# Reading mutations in a minibinder against Non-histone chromosomal protein 6

A methionine, its flexible, greasy side chain set beside a tyrosine on a helix, was the landmark of the site studied here. It belonged to fungal Non-histone chromosomal protein 6, a small DNA-binding protein of the HMG-box family.

Target sequence: MPKEKVTRKTKRVERKKKDPNAPKRGLSAYMFFANDNREKVREENPGISFGQVGKMLGERWKALSDSERRPYEEKAATDKKRYEDEKASYNAAAEEDEESS

The binder was a helical miniprotein of 67 residues.

Starting sequence: GMSFDEVFAEEQARVGARNPDLDDEALDEIHEVMLDVEERAHSPREFRRLLRRALRRYVRRWYRRNQ

Folding the sequences together gives this model.
Amino acid sequence: MPKEKVTRKTKRVERKKKDPNAPKRGLSAYMFFANDNREKVREENPGISFGQVGKMLGERWKALSDSERRPYEEKAATDKKRYEDEKASYNAAAEEDEESS
Amino acid sequence: GMSFDEVFAEEQARVGARNPDLDDEALDEIHEVMLDVEERAHSPREFRRLLRRALRRYVRRWYRRNQ
């Protein structure tokens, strides 16, 4: 069985798929707020449409004081750091798979 | 407002109000789109402009998949 092909040439066949093990991007401060409050808005307003939930969440976010926003801003900063660390580890692992030692 | 997060909140509310059929999976995908646009934007005004275009494109694709 001749297997003398240079082994790295298969990428022309399909577009690249997102690797399920790749790190997920960090969430914004608003996204942390929305995730925390979406269930509360739905519970307080049974039968509310998805669009109405979004409108209420946007209005509640705009009504927050600076001190009320700060925990979410801190979560976003921490999550951005988490993403950057995971991305560096992910890239380092990818380089090990291509080792030529 | 003028902050990136205020633009984020306003545009999420707008797309949700205009498209009541969107679900939680669509929201997650919309958040990914918003993060991608935020990386390219140099100001909140530019962010809003780019975001509206990207969300319009996303919503059209979503309806094609769910019809």

Each mutant was made from the current lead, the best design up to that point, and replaced it only by ranking higher. Every structure was predicted and every verdict on binding was inferred from those predictions, with nothing measured.

## Mutant 1: G16Y

According to the prediction, the G16Y mutant bound the target worse than the current lead, which was the starting design. The mutation put a large aromatic ring on binder helix 1 where there had been no side chain. Neither design could be placed reliably on the target, so contacts could not explain the loss.

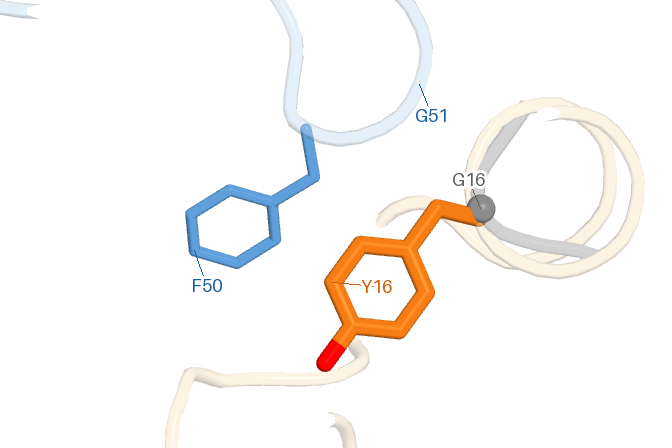
G16Y near target F50 and G51, with the old binder laid onto the new pose, the old residue in gray, the new one in orange and target residues in blue. In every panel, a dashed line is a polar contact in that particular model; a bond that most other predictions lack is treated as absent in the text.

## Mutant 2: D5S

After D5S, the binder showed a probable loss in predicted affinity relative to the current lead. Serine kept a small polar group at this helix 1 position but gave up the negative charge. The charge may have mattered, although the binding mode was too uncertain in both designs to say. D5 stayed.

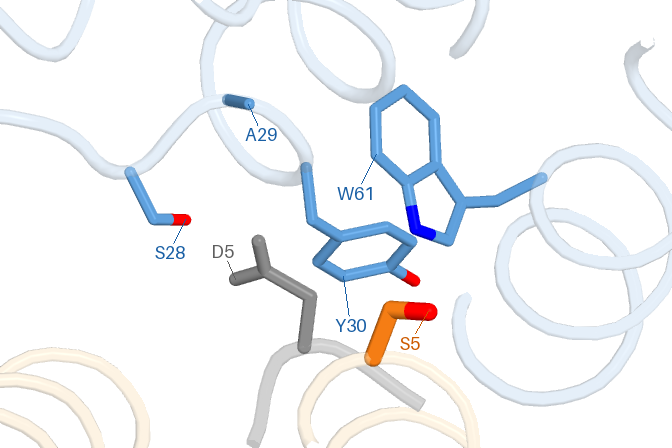
D5S with target S28, A29, Y30 and W61.

## Mutant 3: D23T

With D23T, the modelled complex was about as strong as before. The mutation exchanged an acid in a binder loop for a neutral, branched side chain. The binder still had no well-defined position on the target, and the mutation was not kept.

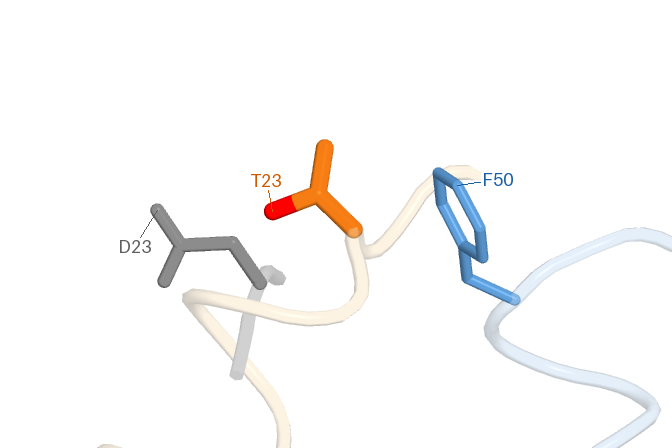
D23T with target F50.

## Mutant 4: L35F

In this binder, L35F reduced predicted binding. The residue, on helix 2, remained hydrophobic but became larger and flatter. A poorer fit of shape was one possible reason, though there were no trustworthy contacts to check it against. Leucine was retained.

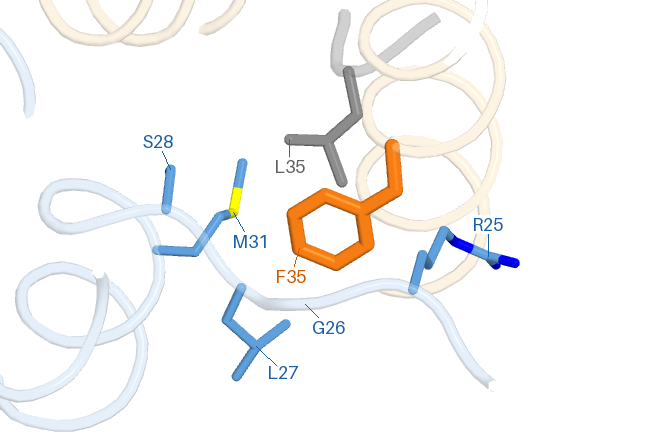
L35F with target R25, G26, L27, S28 and M31.

## Mutant 5: A13L

Against the target, the A13L mutant was predicted to perform worse than the current lead. Alanine and leucine both suit a helix, so the added bulk on helix 1 seemed a likelier cause than backbone strain. With both placements uncertain, this remained a guess, and A13 stayed.

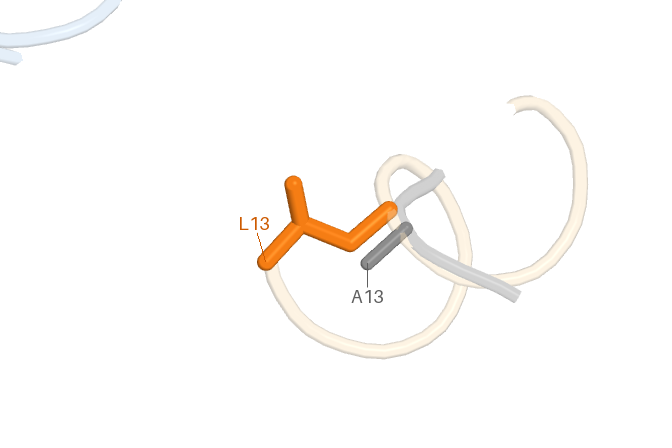
A13L, with the old binder laid onto the new pose and no target residue near enough to draw.

## Mutant 6: Q12G

Once edited by Q12G, the binder was expected to bind less strongly. No dependable contacts were available before or after. Glycine removed a side chain capable of hydrogen bonding and also tends to loosen helices, so the cost could have fallen on the interface or on helix 1 itself. The starting design remained the current lead.

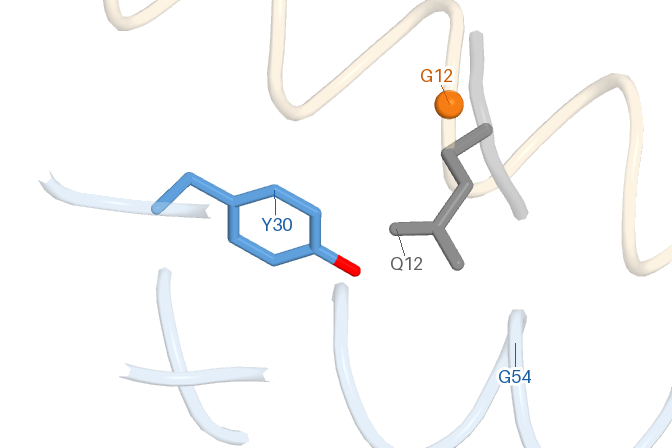
Q12G with target Y30 and G54.

## Mutant 7: H31F

The prediction had the H31F mutant binding the target better than the current lead. With histidine at this helix 2 position, the binder had lacked a convincing pose. With phenylalanine it adopted one, in which binder F31 rested against target M31.

The two rings are broadly similar in size, but histidine carries polar nitrogens that are costly to bury without hydrogen-bond partners. Phenylalanine offers a nonpolar face that pairs well with methionine, which plausibly explained the gain. H31F was carried forward.

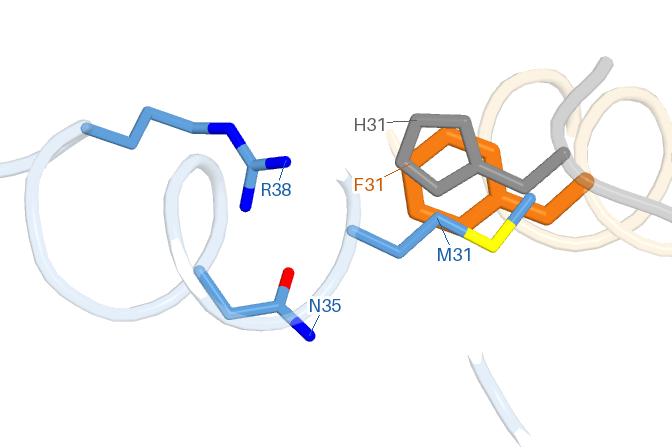
H31F with target M31, N35 and R38.

## Mutant 8: G16Y

After G16Y, now on the H31F background, the binder showed a loss in computed affinity. Binder G16 had just grazed target G51, and with tyrosine the pose became unreliable. Two facing glycines let backbones approach closely, so there may have been no room for a ring. That reading fitted the loss on both backgrounds, and glycine stayed.

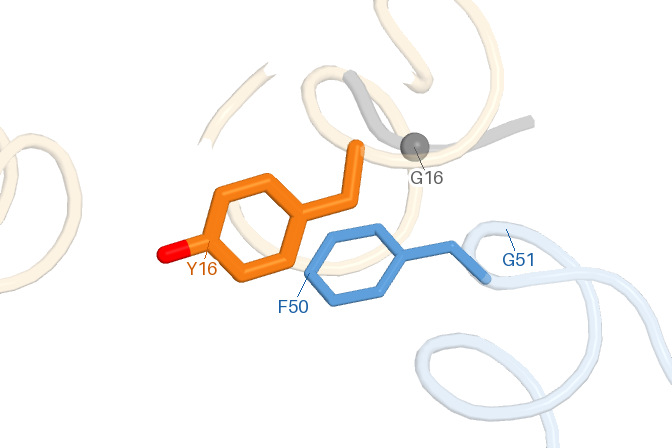
G16Y with target F50 and G51.

## Mutant 9: D36E

With D36E, the predicted strength of the complex stayed about the same. Binder D36, on helix 2, had formed a salt bridge with target R25, whereas the longer glutamate only brushed that arginine. Elsewhere, binder E10 stopped packing against target K62. This particular bridge to R25 seemed dispensable, perhaps because a negative charge remained nearby. The current lead kept D36.

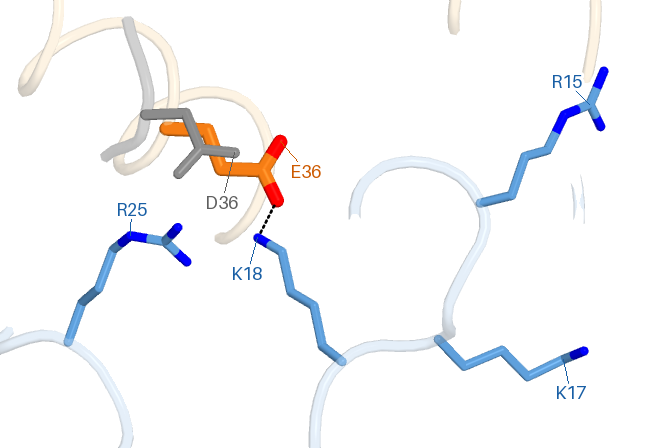
D36E with target R15, K17, K18 and R25.

## Mutant 10: E32G

In this binder, E32G reduced modelled binding. Binder E32 had made only glancing contact with target R25, yet the glycine mutant could no longer be placed with confidence. So light a contact hardly explained the result. Glycine may have destabilized helix 2, or the binder may have missed a negative charge beside a basic stretch of the target. The mutation was dropped.

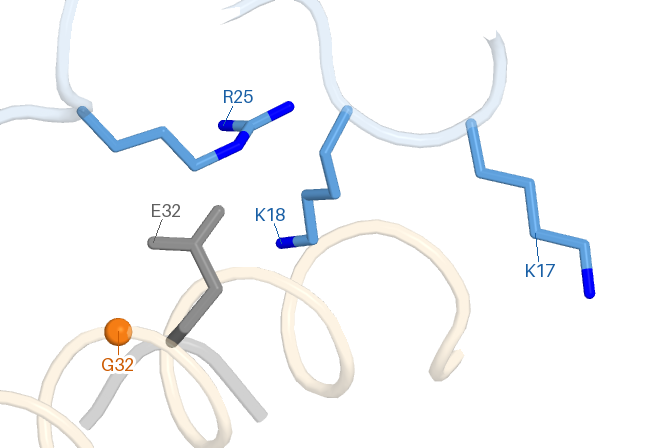
E32G with target K17, K18 and R25.

## Mutant 11: D5E

Against the target, the D5E mutant performed on par with the current lead in the prediction. Binder D5 had leaned on target W61. Glutamate instead hydrogen-bonded to target S28 and to the backbone of A29 and Y30, and packed against A29.

Backbone NH groups at the start of a helix, as here on the target, are natural partners for a carboxylate. Even so, the new bonds brought no net gain, and D5 was retained. Taken with the probable loss for serine, this suggested that having an acid mattered more than its length.

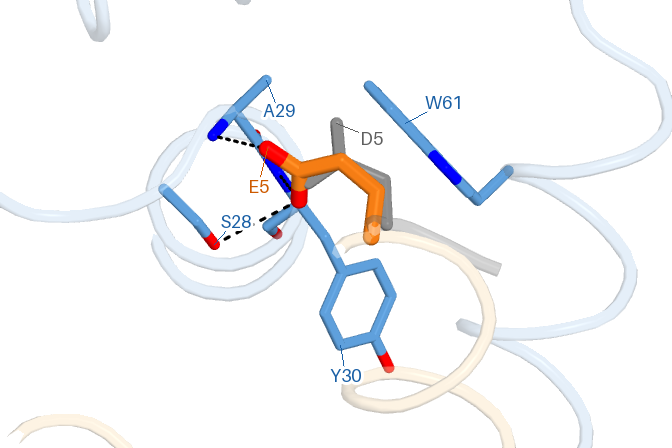
D5E with target S28, A29, Y30 and W61.

## Mutant 12: E10W

Once edited by E10W, the binder was predicted to bind far less strongly. Binder E10, on helix 1, had lain against target K62 and formed a salt bridge with it. With tryptophan, no reliable pose remained. The mutation removed the lysine's charge partner and added a bulky ring in one step, so either change could have contributed. E10 stayed.

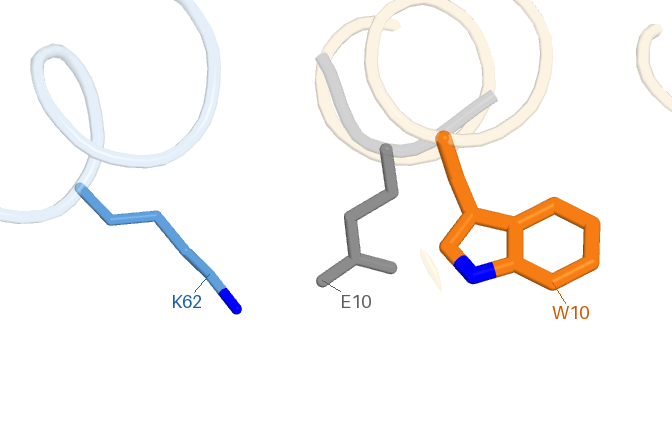
E10W with target K62.

## Mutant 13: R65D

With R65D, the modelled complex held about as well as before. Neither arginine nor aspartate at this helix 3 position made a consistent contact with the target. That probably explained why even a charge reversal had so little effect. The mutation was not carried forward.

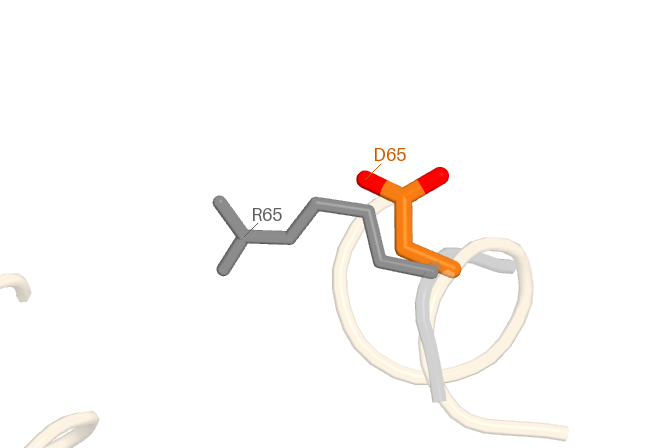
R65D, with the old binder laid onto the new pose and no target residue near enough to draw.

## Mutant 14: A9P

In this binder, A9P sharply reduced predicted binding. Binder A9 had nestled against target Y30 and W61, and the proline mutant had no dependable placement. Proline lacks the backbone NH needed for a helical hydrogen bond, so it likely distorted helix 1 just where the helix met those two rings. Alanine was retained.

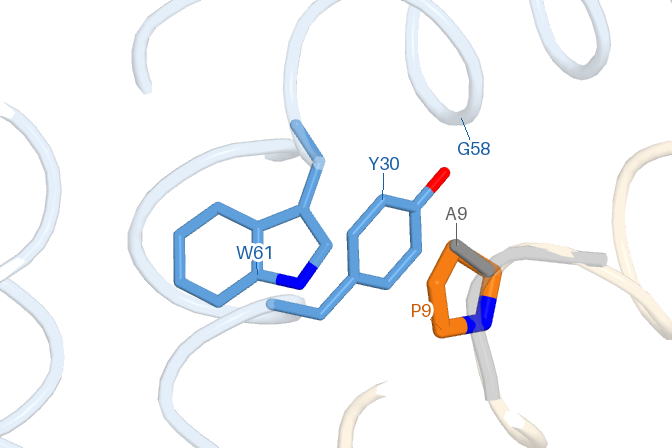
A9P with target Y30, G58 and W61.

## Mutant 15: L22W

Against the target, the L22W mutant was computed to perform on par with the current lead. Both leucine and tryptophan packed against target F50 from the binder loop. Elsewhere, binder D5 gained a hydrogen bond to target S28, while binder F8 and E10 lost their packing against target Y30 and K62, respectively. The loop apparently had room for a larger hydrophobic group but drew no net benefit from it, and L22 stayed.

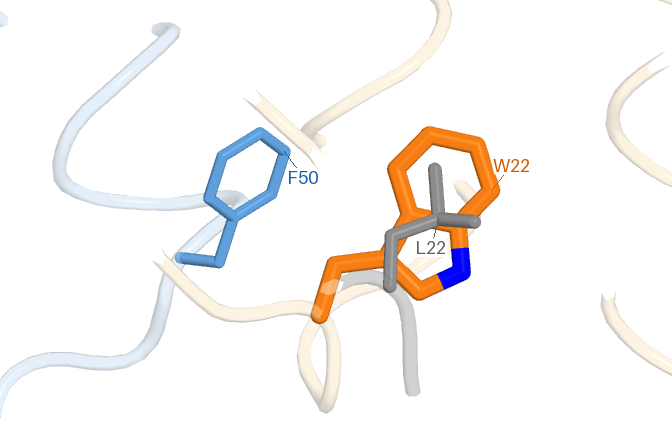
L22W with target F50.

## Mutant 16: D24E

Once edited by D24E, the binder was expected to bind far more strongly. Binder D24, on helix 2, had scarcely reached target R42, whereas E24 packed against target F50. Other contacts shifted too. Binder D5 gained a hydrogen bond to target S28, binder A9 settled against target G58, and a backbone hydrogen bond linked binder P20 to target S49. Binder L22 lost its contact with F50.

Glutamate keeps the charge of aspartate but has an extra methylene and is more at home in a helix. Greater reach and a steadier helix may together have seated the whole binder better. D24E joined H31F in the current lead.

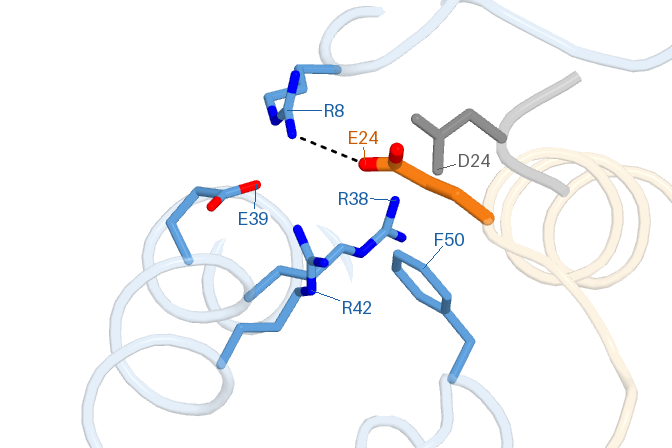
D24E with target R8, R38, E39, R42 and F50.

## Mutant 17: F8M

According to the prediction, the F8M mutant bound the target better than the current lead. At this helix 1 position, methionine packed against the same target residues as phenylalanine had: S28, Y30 and M31. Binder F31 meanwhile lost its contact with target Y30, so the contacts alone did not account for the gain. A flexible chain may have followed this surface more comfortably than a rigid ring. F8M was carried forward.

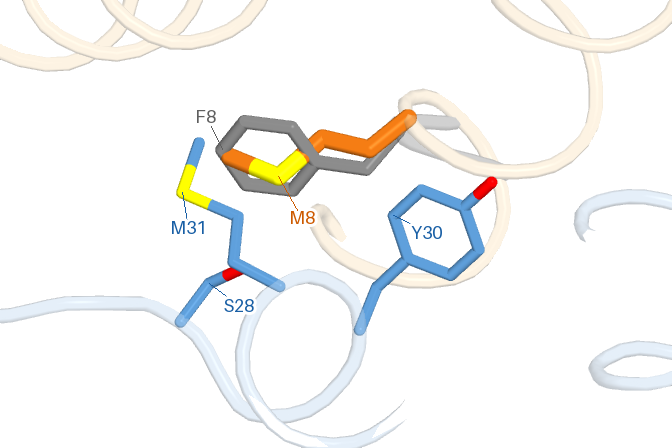
F8M with target S28, Y30 and M31.

## Mutant 18: L35M

After L35M, the binder showed a loss in predicted affinity relative to the current lead. Binder L35 had packed against target R25 and M31. Methionine kept both contacts, reached target L27 and added a backbone hydrogen bond with R25, while binder E39 also came to rest against R25.

The added contacts did not explain the loss, and they illustrated that touching more of a target need not improve a design. Since phenylalanine had also fared worse here, the compact, branched shape of leucine seemed the best fit of the three. L35 stayed.

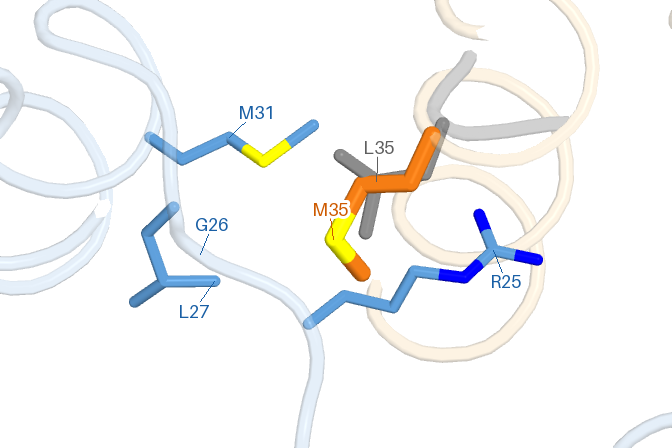
L35M with target R25, G26, L27 and M31.

## The final design: F8M, D24E and H31F

The best design of the series combined F8M, D24E and H31F. It ranked far above the starting design in predicted binding, and its interface was modelled with confidence.

Final sequence: GMSFDEVMAEEQARVGARNPDLDEEALDEIFEVMLDVEERAHSPREFRRLLRRALRRYVRRWYRRNQ

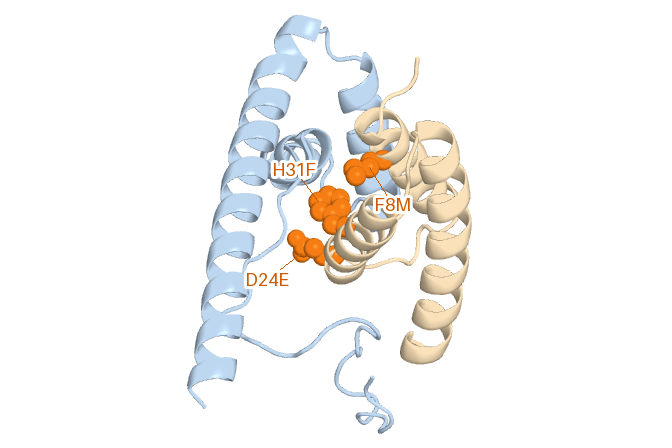
The whole final complex, with the target in pale blue, the binder in pale orange and the side chains changed by F8M, D24E and H31F as orange spheres.

## What this target wanted from a binder

The predictions favored a nonpolar cluster around target M31, supplied by binder M8, F31, M34 and L35. Shape appeared to matter at each position tested: methionine outranked phenylalanine at 8, phenylalanine outranked histidine at 31, and leucine outranked both phenylalanine and methionine at 35. In the final model, binder L22 and L27 covered a second hydrophobic spot, target F50.

Around these patches, the predictions favored acids. Glutamate was strongly preferred to aspartate at binder position 24. It had first packed against target F50, but in the final model it joined binder D28 in salt bridges with target R38. Binder E10 paired with target K62, binder E32, D36 and E39 paired with target R25, and binder D5 capped the target helix beginning at A29. Either acid served at binder positions 5 and 36.

Along binder helix 1, the predictions favored keeping A9, A13 and G16 small and retaining Q12, which hydrogen-bonded to target Y30. They argued against bulky side chains at binder positions 13 and 16 and against glycine at 12 and 32, and most strongly against proline at 9 and tryptophan in place of the acid at 10.